# Side-chain replacements in a minibinder for a DUF3158 family protein

The target is a DUF3158 family protein: MLIEFDKHIADWLPFTTRQGVWRRIAALEAENLQLVRLMNECATAFRQVLSEPRELYLNVQQVRSLTVYIRWRRQGVRGKQAYCLLSSPEGQAFLMRQSTDVQQCYQRFNDWALALNLAHSLRLNEIRRLKKYLKDLSDSHDRAT

The starting minibinder: MSESQKIKMRMAKAALRMAQRHLAEAEASGNTSEASERTKRNARESIAESREILEQLDREDRA

The predicted pose of the binder on its target:
């Protein structure tokens, strides 16, 4: 029966129409705007919690048109080389120079930053895949005459 | 006040400001979905928790 395969597809994908796919994309885009807002709030909270200037601080960076990260940045350094992974040898050496309370604070904020980056990137990847799917559908239909 | 207590105080203040802003925005939206109601509930809980932390720190500082 023609609908049995459609039923199987529906078990794996939450949408059955092109409009349904666009609604999913829009929802993911809205969630990513909220996540960027949370990234900015996280970076602001870091400055409020560790109020004095710090060698490493959280910064929200737009890398491409839709790609956004929250990352550790070295104070007073310009360009992309200013960014530092807390897990890197440089990041770890800096962290070991801090008091235990400050170290724990950096680790807590790093955990939040990693999770925010993951949540955002997973949604962005899904958006890109859904747009590709719609383009492939459109392209295959456009070749019909 | 110790460095640990200062960090805890500043964290609670930051959490309070964030939760108050999130609650105000959710209430202003007029959205009655379960997701919106969960957001309001979580914000109210965070406000209460943050205030309790700040009150406890104030009591400890006066002792």
């Amino acid at each position: 029966m023609l609908i049995e395969f459609d039923k199987h597809i529906a078990d794996w994908l939450p949408f059955t129409t092109r409009q349904g796919v666009w609604r999913r994309i829009a929802a993911l885009e809205a969630e990513n705007l909220q996540l960027v807002r949370l990234m900015n709030e996280c970076a602001t909270a870091f400055r409020q919690v560790l109020s004095e200037p710090r060698e490493l601080y959280l910064n929200v960076q737009q890398v491409r048109s839709l790609t956004v990260y929250i990352r550790w940045r070295r104070q007073g350094v310009r360009g992309k080389q200013a960014y530092c992974l807390l897990s890197s040898p440089e990041g770890q050496a800096f962290l070991m120079r801090q008091s235990t309370d400050v170290q724990q604070c950096y680790q807590r904020f790093n955990d939040w930053a990693l999770a925010l980056n993951l949540a955002h990137s997973l949604r962005l990847n899904e958006i890109r895949r859904l747009k590709k799917y719609l383009k492939d559908l459109s392209d295959s239909h456009d070749r019909a005459t | 006040m110790s460095e640990s207590q200062k960090i805890k105080m500043r964290m609670a203040k930051a959490a309070l400001r964030m939760a108050q802003r999130h609650l105000a925005e959710a209430e202003a939206s007029g959205n009655t979905s379960e997701a919106s109601e969960r957001t309001k509930r979580n914000a109210r809980e965070s406000i209460a928790e943050s205030r309790e932390i700040l009150e406890q720190l104030d009591r400890e500082d006066r002792a």

Every structure and every effect on binding described here comes from computation, not from an experiment.

## Arg10→Trp and His22→Leu

The starting design is the first baseline. Its Arg10 rests against target Gln48 and Val49 and hydrogen-bonds to the Val49 backbone, while its His22 hydrogen-bonds to target Glu41. What's the verdict on tryptophan and leucine in their places?

Prediction: Unfavorable, with much weaker binding.

The variant has no reliable docked position. Losing both polar contacts may be responsible, but the two effects can't be separated.

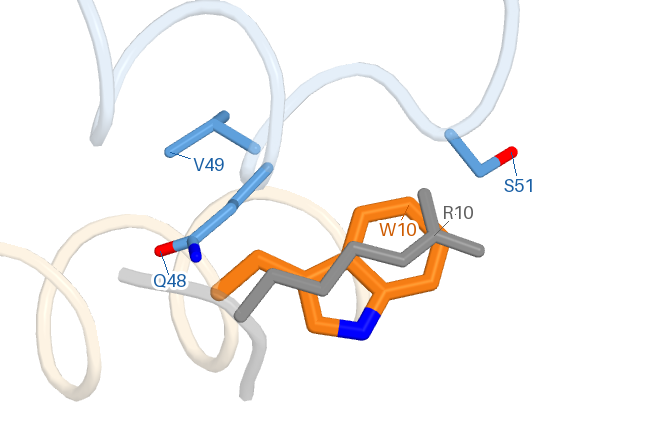
Arg10→Trp near target Gln48, Val49 and Ser51, with the old side chain gray, the new one orange and target residues blue. In every panel, a dashed line is a polar contact in that particular model; some don't hold up in repeat predictions, and the text doesn't count them.

## Ser4→Tyr and Met18→Lys

Binder Ser4 grazes target Asp101, and binder Met18 lies against target Glu41. In which direction do these replacements push binding?

Prediction: Sharply downward.

No convincing complex forms. Lysine might seem a natural partner for glutamate, but its charge may suit this spot less well than methionine's nonpolar chain. Tyrosine's bulk could also contribute.

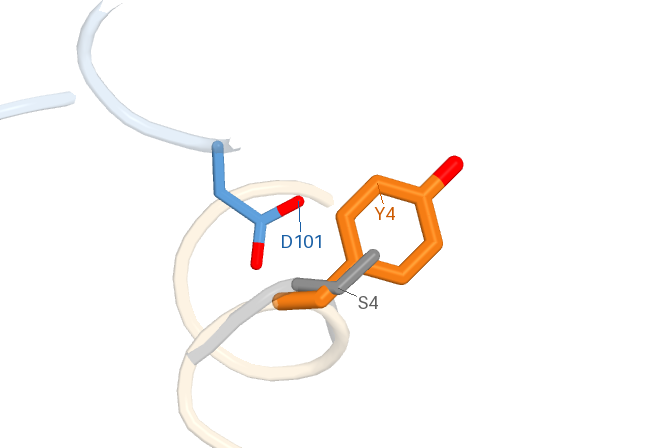
Ser4→Tyr near target Asp101, with the variant overlaid on the baseline's pose.

## Ile7→Leu and Glu25→Asp

Binder Ile7 touches target Leu50 and Asp101, and binder Glu25 forms a salt bridge with target Arg37. Do these conservative replacements impair binding?

Prediction: No, they improve it greatly, and this variant becomes the baseline.

Leu7 nestles among target Val49, Asp101, Val102 and Cys105. Asp25 keeps the salt bridge and adds contact with target Gln34. Elsewhere, binder Ser4 and Met11 gain contacts, though binder Arg21 loses its bridge to target Glu41. Leucine branches farther from the backbone than isoleucine and may fit better, but either replacement could drive the gain.

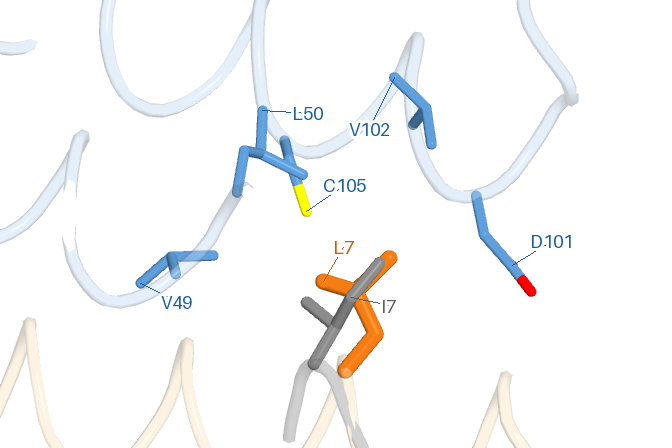
Ile7→Leu among target Val49, Leu50, Asp101, Val102 and Cys105.

## Ser4→Gln and Arg17→Leu

Binder Ser4 now hydrogen-bonds to target Asp101. Binder Arg17 pairs with target Glu41 and hydrogen-bonds to target Gln48. If both were replaced, would binding suffer?

Prediction: Yes, it would.

Gln4 preserves the hydrogen bond, whereas Leu17 only brushes Glu41. The loss of arginine's charge and reach is the likelier cause.

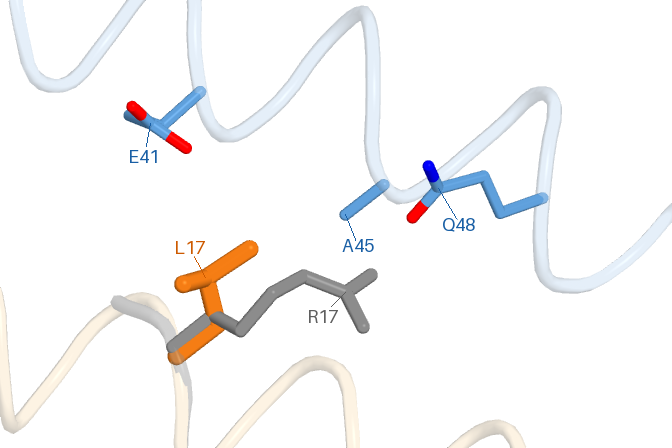
Arg17→Leu beside target Glu41, Ala45 and Gln48.

## Ala15→Ile and Ile53→Ala

Binder Ala15 sits against target Trp112, while Ile53, on the binder's second helix, has no lasting target contact. Does this variant bind more tightly or more loosely than the baseline?

Prediction: More loosely.

Ile15 still touches Trp112, but binder Arg10, Met11 and Arg17 lose contacts. Isoleucine may nudge the first helix, or trimming position 53 may loosen the binder's own fold.

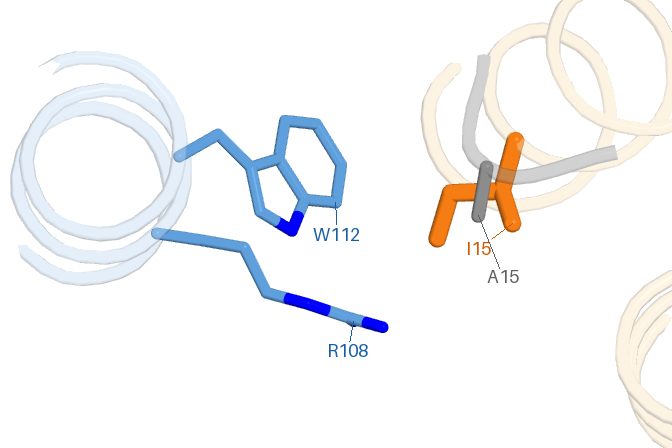
Ala15→Ile beside target Arg108 and Trp112.

## Leu7→Arg and Met11→Phe

Binder Leu7 and Met11 share a largely nonpolar target patch that includes Val49, Val102, Cys105, Phe109 and Trp112. Do arginine and phenylalanine raise binding?

Prediction: They don't; they lower it substantially.

Arg7 touches target Leu50 and bridges to target Asp101, but leaves the valines and approaches the like charge of target Arg54. Phe11 keeps the aromatic neighbors but loses Val49 and Cys105. The new salt bridge apparently can't repay the lost packing.

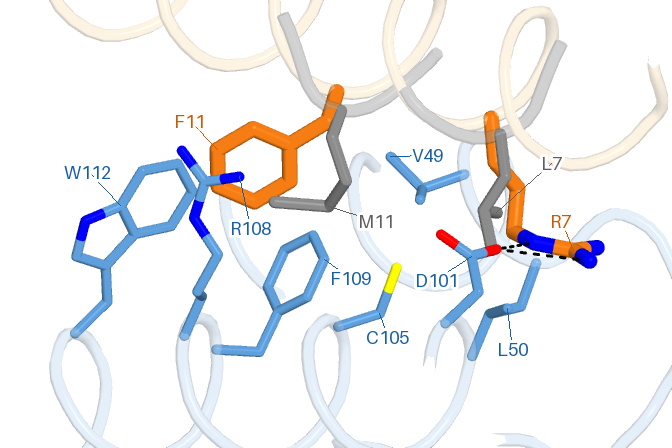
Leu7→Arg and Met11→Phe with target Val49, Leu50, Asp101, Cys105, Arg108, Phe109 and Trp112.

## Arg21→Ser

Binder Arg21 leans on target Leu38, close to the positive charge of target Arg37. What's the verdict on serine here?

Prediction: Unfavorable, with weaker binding.

Ser21 hydrogen-bonds to target Glu41, but binder Arg17 loses its salt bridge to that residue and binder Met18 stops packing against it. These losses, along with arginine's own packing, seem to outweigh any relief from repulsion.

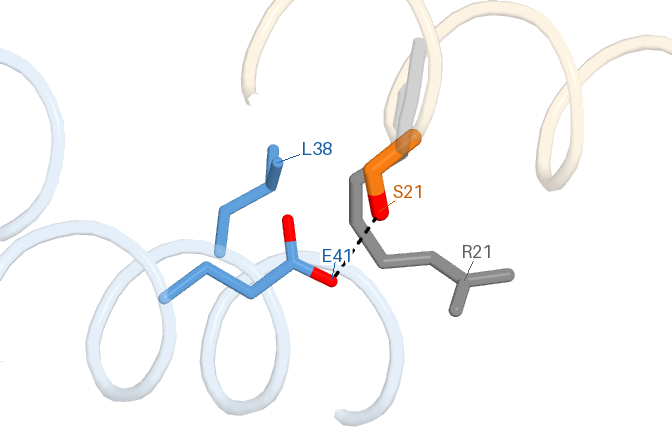
Arg21→Ser near target Leu38 and Glu41.

## Ala15→Ile alone

This time only binder Ala15, against target Trp112, changes. Which way does isoleucine push binding?

Prediction: Downward.

The Trp112 contact persists, but the salt bridge to target Glu41 passes from binder Arg17 to binder Arg21, which leaves target Leu38. Isoleucine therefore carries a cost by itself, perhaps because branching next to the backbone fits this helical position poorly.

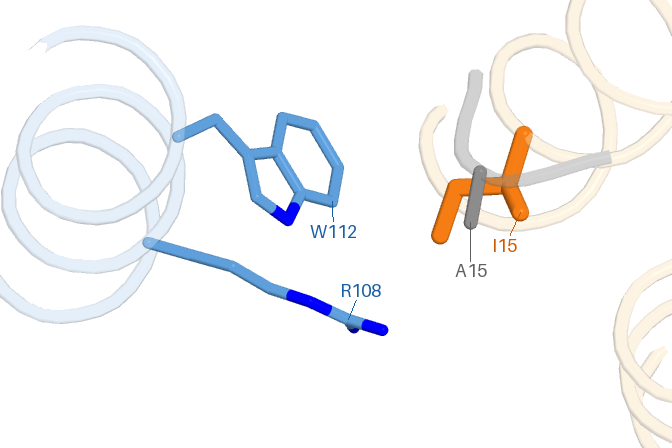
The single replacement Ala15→Ile with target Arg108 and Trp112.

## Arg21→Pro and Asp25→Val

Binder Arg21 contacts target Leu38, and binder Asp25 meets target Gln34 and Arg37. Do proline and valine impair binding?

Prediction: Yes, severely.

Pro21 still touches Leu38 and Val25 still touches Gln34, but the Arg37 salt bridge is gone. Proline, which can't donate a backbone hydrogen bond, probably strains the helix as well.

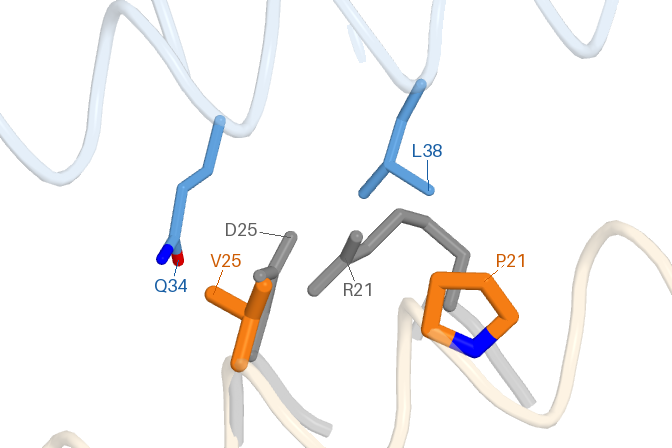
Arg21→Pro and Asp25→Val near target Gln34 and Leu38, with the old binder overlaid on the new pose.

## Glu27→Leu

Binder Glu27 lies on the first helix without a steady target partner. If it became leucine, would binding suffer?

Prediction: No, it would hold about steady, and the baseline keeps Glu27.

Leu27 finds no partner either, which likely explains why losing the charge matters so little.

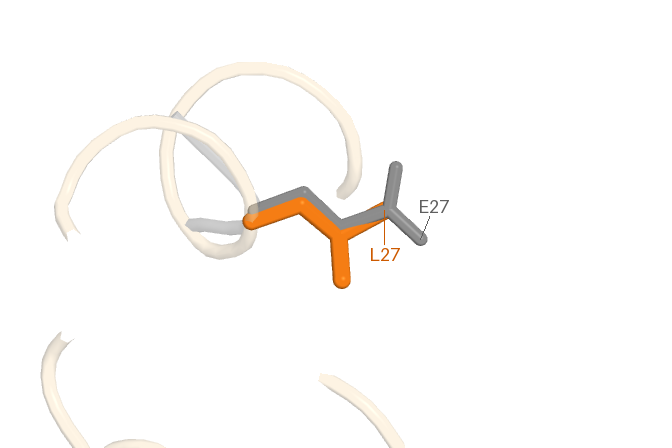
Glu27→Leu, with no target residue near enough to draw.

## Ala15→Val and Asp25→Ser

Binder Ala15 touches target Trp112, and binder Asp25 pairs with target Arg37. Is this variant's grip tighter or looser than the baseline's?

Prediction: Looser.

Val15 stays against Trp112 and Ser25 hydrogen-bonds to target Gln34, but the salt bridges from binder positions 17 and 25 disappear. Both the missing charge and valine's isoleucine-like branching are plausible causes.

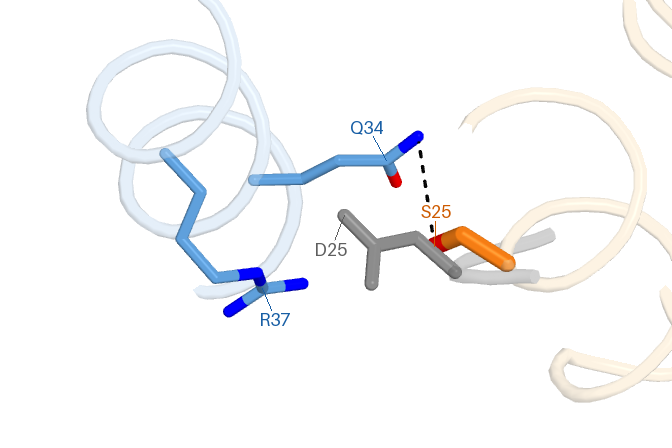
Asp25→Ser beside target Gln34 and Arg37.

## Ala26→Leu

Binder Ala26 makes no sustained contact with the target. Does leucine here raise binding?

Prediction: It does, and Leu26 joins the baseline.

The longer side chain only skims target Gln34, so the contacts don't really explain the gain.

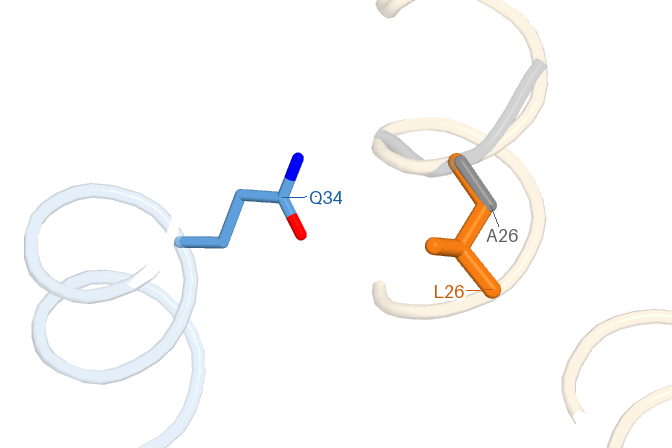
Ala26→Leu near target Gln34.

## Leu7→Ser and Met18→Gln

Binder Leu7 sits among target Val49, Asp101, Val102 and Cys105, and binder Met18 now touches target Glu41, Cys42 and Trp112. What's the verdict on making both polar?

Prediction: Unfavorable, with far weaker binding.

The variant can't be placed on the target with confidence. Removing two hydrophobic anchors at once is the likely reason.

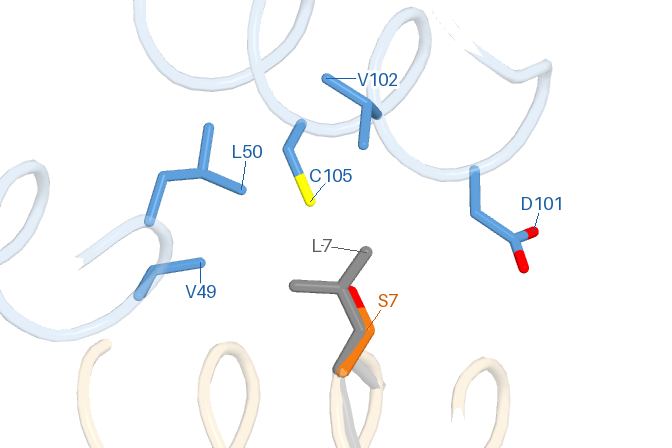
Leu7→Ser, overlaid on the baseline's pose, with target Val49, Leu50, Asp101, Val102 and Cys105.

## Leu7→Gly and Ala15→Gln

Binder Leu7 occupies that same patch, and binder Ala15 rests on target Trp112. Where do glycine and glutamine send binding?

Prediction: Steeply downward.

No dependable binding arrangement emerges. Glycine offers no side chain for packing and tends to destabilize helices, though this pair alone can't assign the blame.

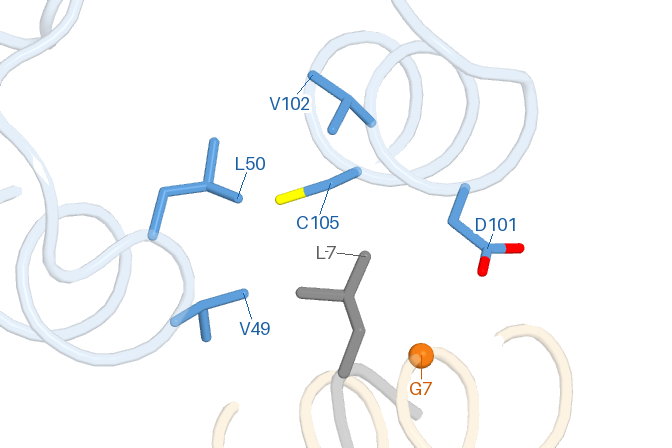
Leu7→Gly with target Val49, Leu50, Asp101, Val102 and Cys105.

## Ala15→Gln and Thr39→Arg

Binder Ala15, beside target Trp112, now changes together with Thr39, a second-helix binder residue with no stable target contact. Does this pair impair binding?

Prediction: No, it improves binding, and both replacements enter the baseline.

Gln15 keeps Trp112 and hydrogen-bonds to target Arg108. Arg39 forms a salt bridge with target Glu31, despite the nearby positive charge of target Arg123. Either new link could explain the gain. Glutamine is evidently acceptable here, which points to Gly7 as the previous variant's main problem.

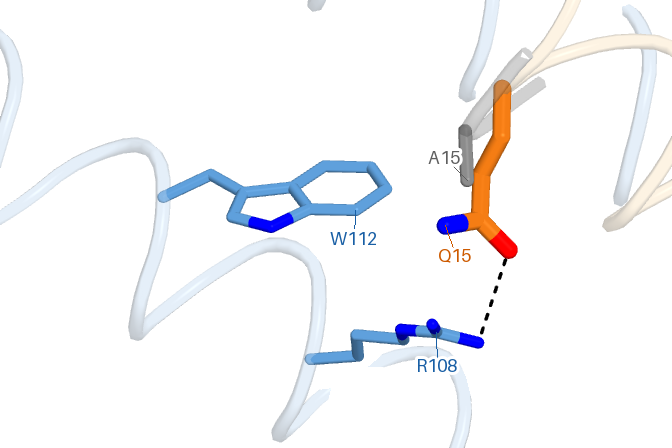
Ala15→Gln beside target Arg108 and Trp112.

## Gln15→Phe and Arg21→Pro

Binder Gln15 engages target Arg108 and Trp112, and binder Arg21 now lies against target Glu41. With phenylalanine and proline instead, would binding suffer?

Prediction: Yes, badly.

Phe15 touches both of glutamine's partners but can't supply its hydrogen bond. Binder Leu7 loses target Cys105, and binder Met11 loses Trp112. Pro21 has no steady contact and may distort the helix, a suspicion consistent with the earlier proline variant.

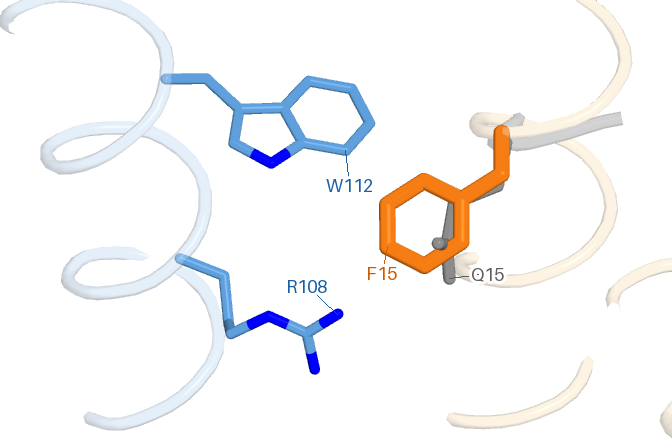
Gln15→Phe beside target Arg108 and Trp112.

## What this target wants from a binder

The best design carries Ile7→Leu, Ala15→Gln, Glu25→Asp, Ala26→Leu and Thr39→Arg. Its interface is modelled with confidence, and it is predicted to bind far better than the start.

Its sequence: MSESQKLKMRMAKAQLRMAQRHLADLEASGNTSEASERRKRNARESIAESREILEQLDREDRA

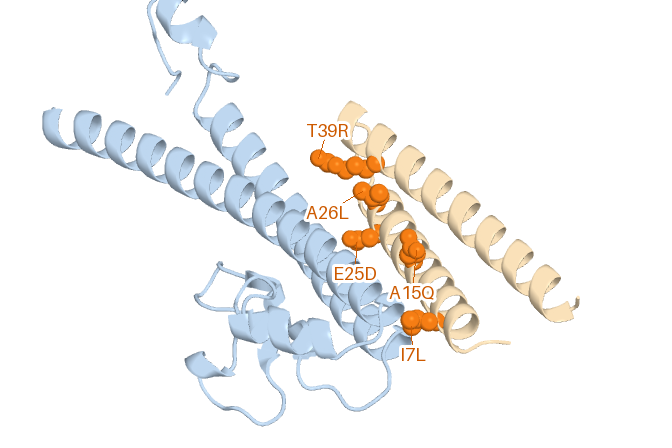
The final complex, with the target pale blue, the binder pale orange and side chains that differ from the start as orange spheres.

The predictions favor an interface carried mainly by the binder's first helix, anchored by flexible nonpolar side chains. Binder Leu7 fits against target Val49, Val102 and Cys105, binder Met11 against target Val49, Phe109 and Trp112, and binder Met18 against target Cys42, Ala45 and Trp112.

Around these anchors, they favor matched polar groups. Binder Ser4, Arg10 and Gln15 hydrogen-bond to the target's Asp101, Val49 backbone and Arg108, respectively, while binder Arg17, Asp25 and Arg39 form salt bridges with target Glu41, Arg37 and Glu31. Arginine outperforms serine at binder position 21, and leucine outperforms alanine at 26.

The predictions argue against side chains that branch next to the backbone at binder position 15. On the less certain evidence of paired replacements, they also disfavor glycine at 7, polar or charged residues at 7 and 18, proline at 21, and giving up the polar contacts at 10, 17 and 25.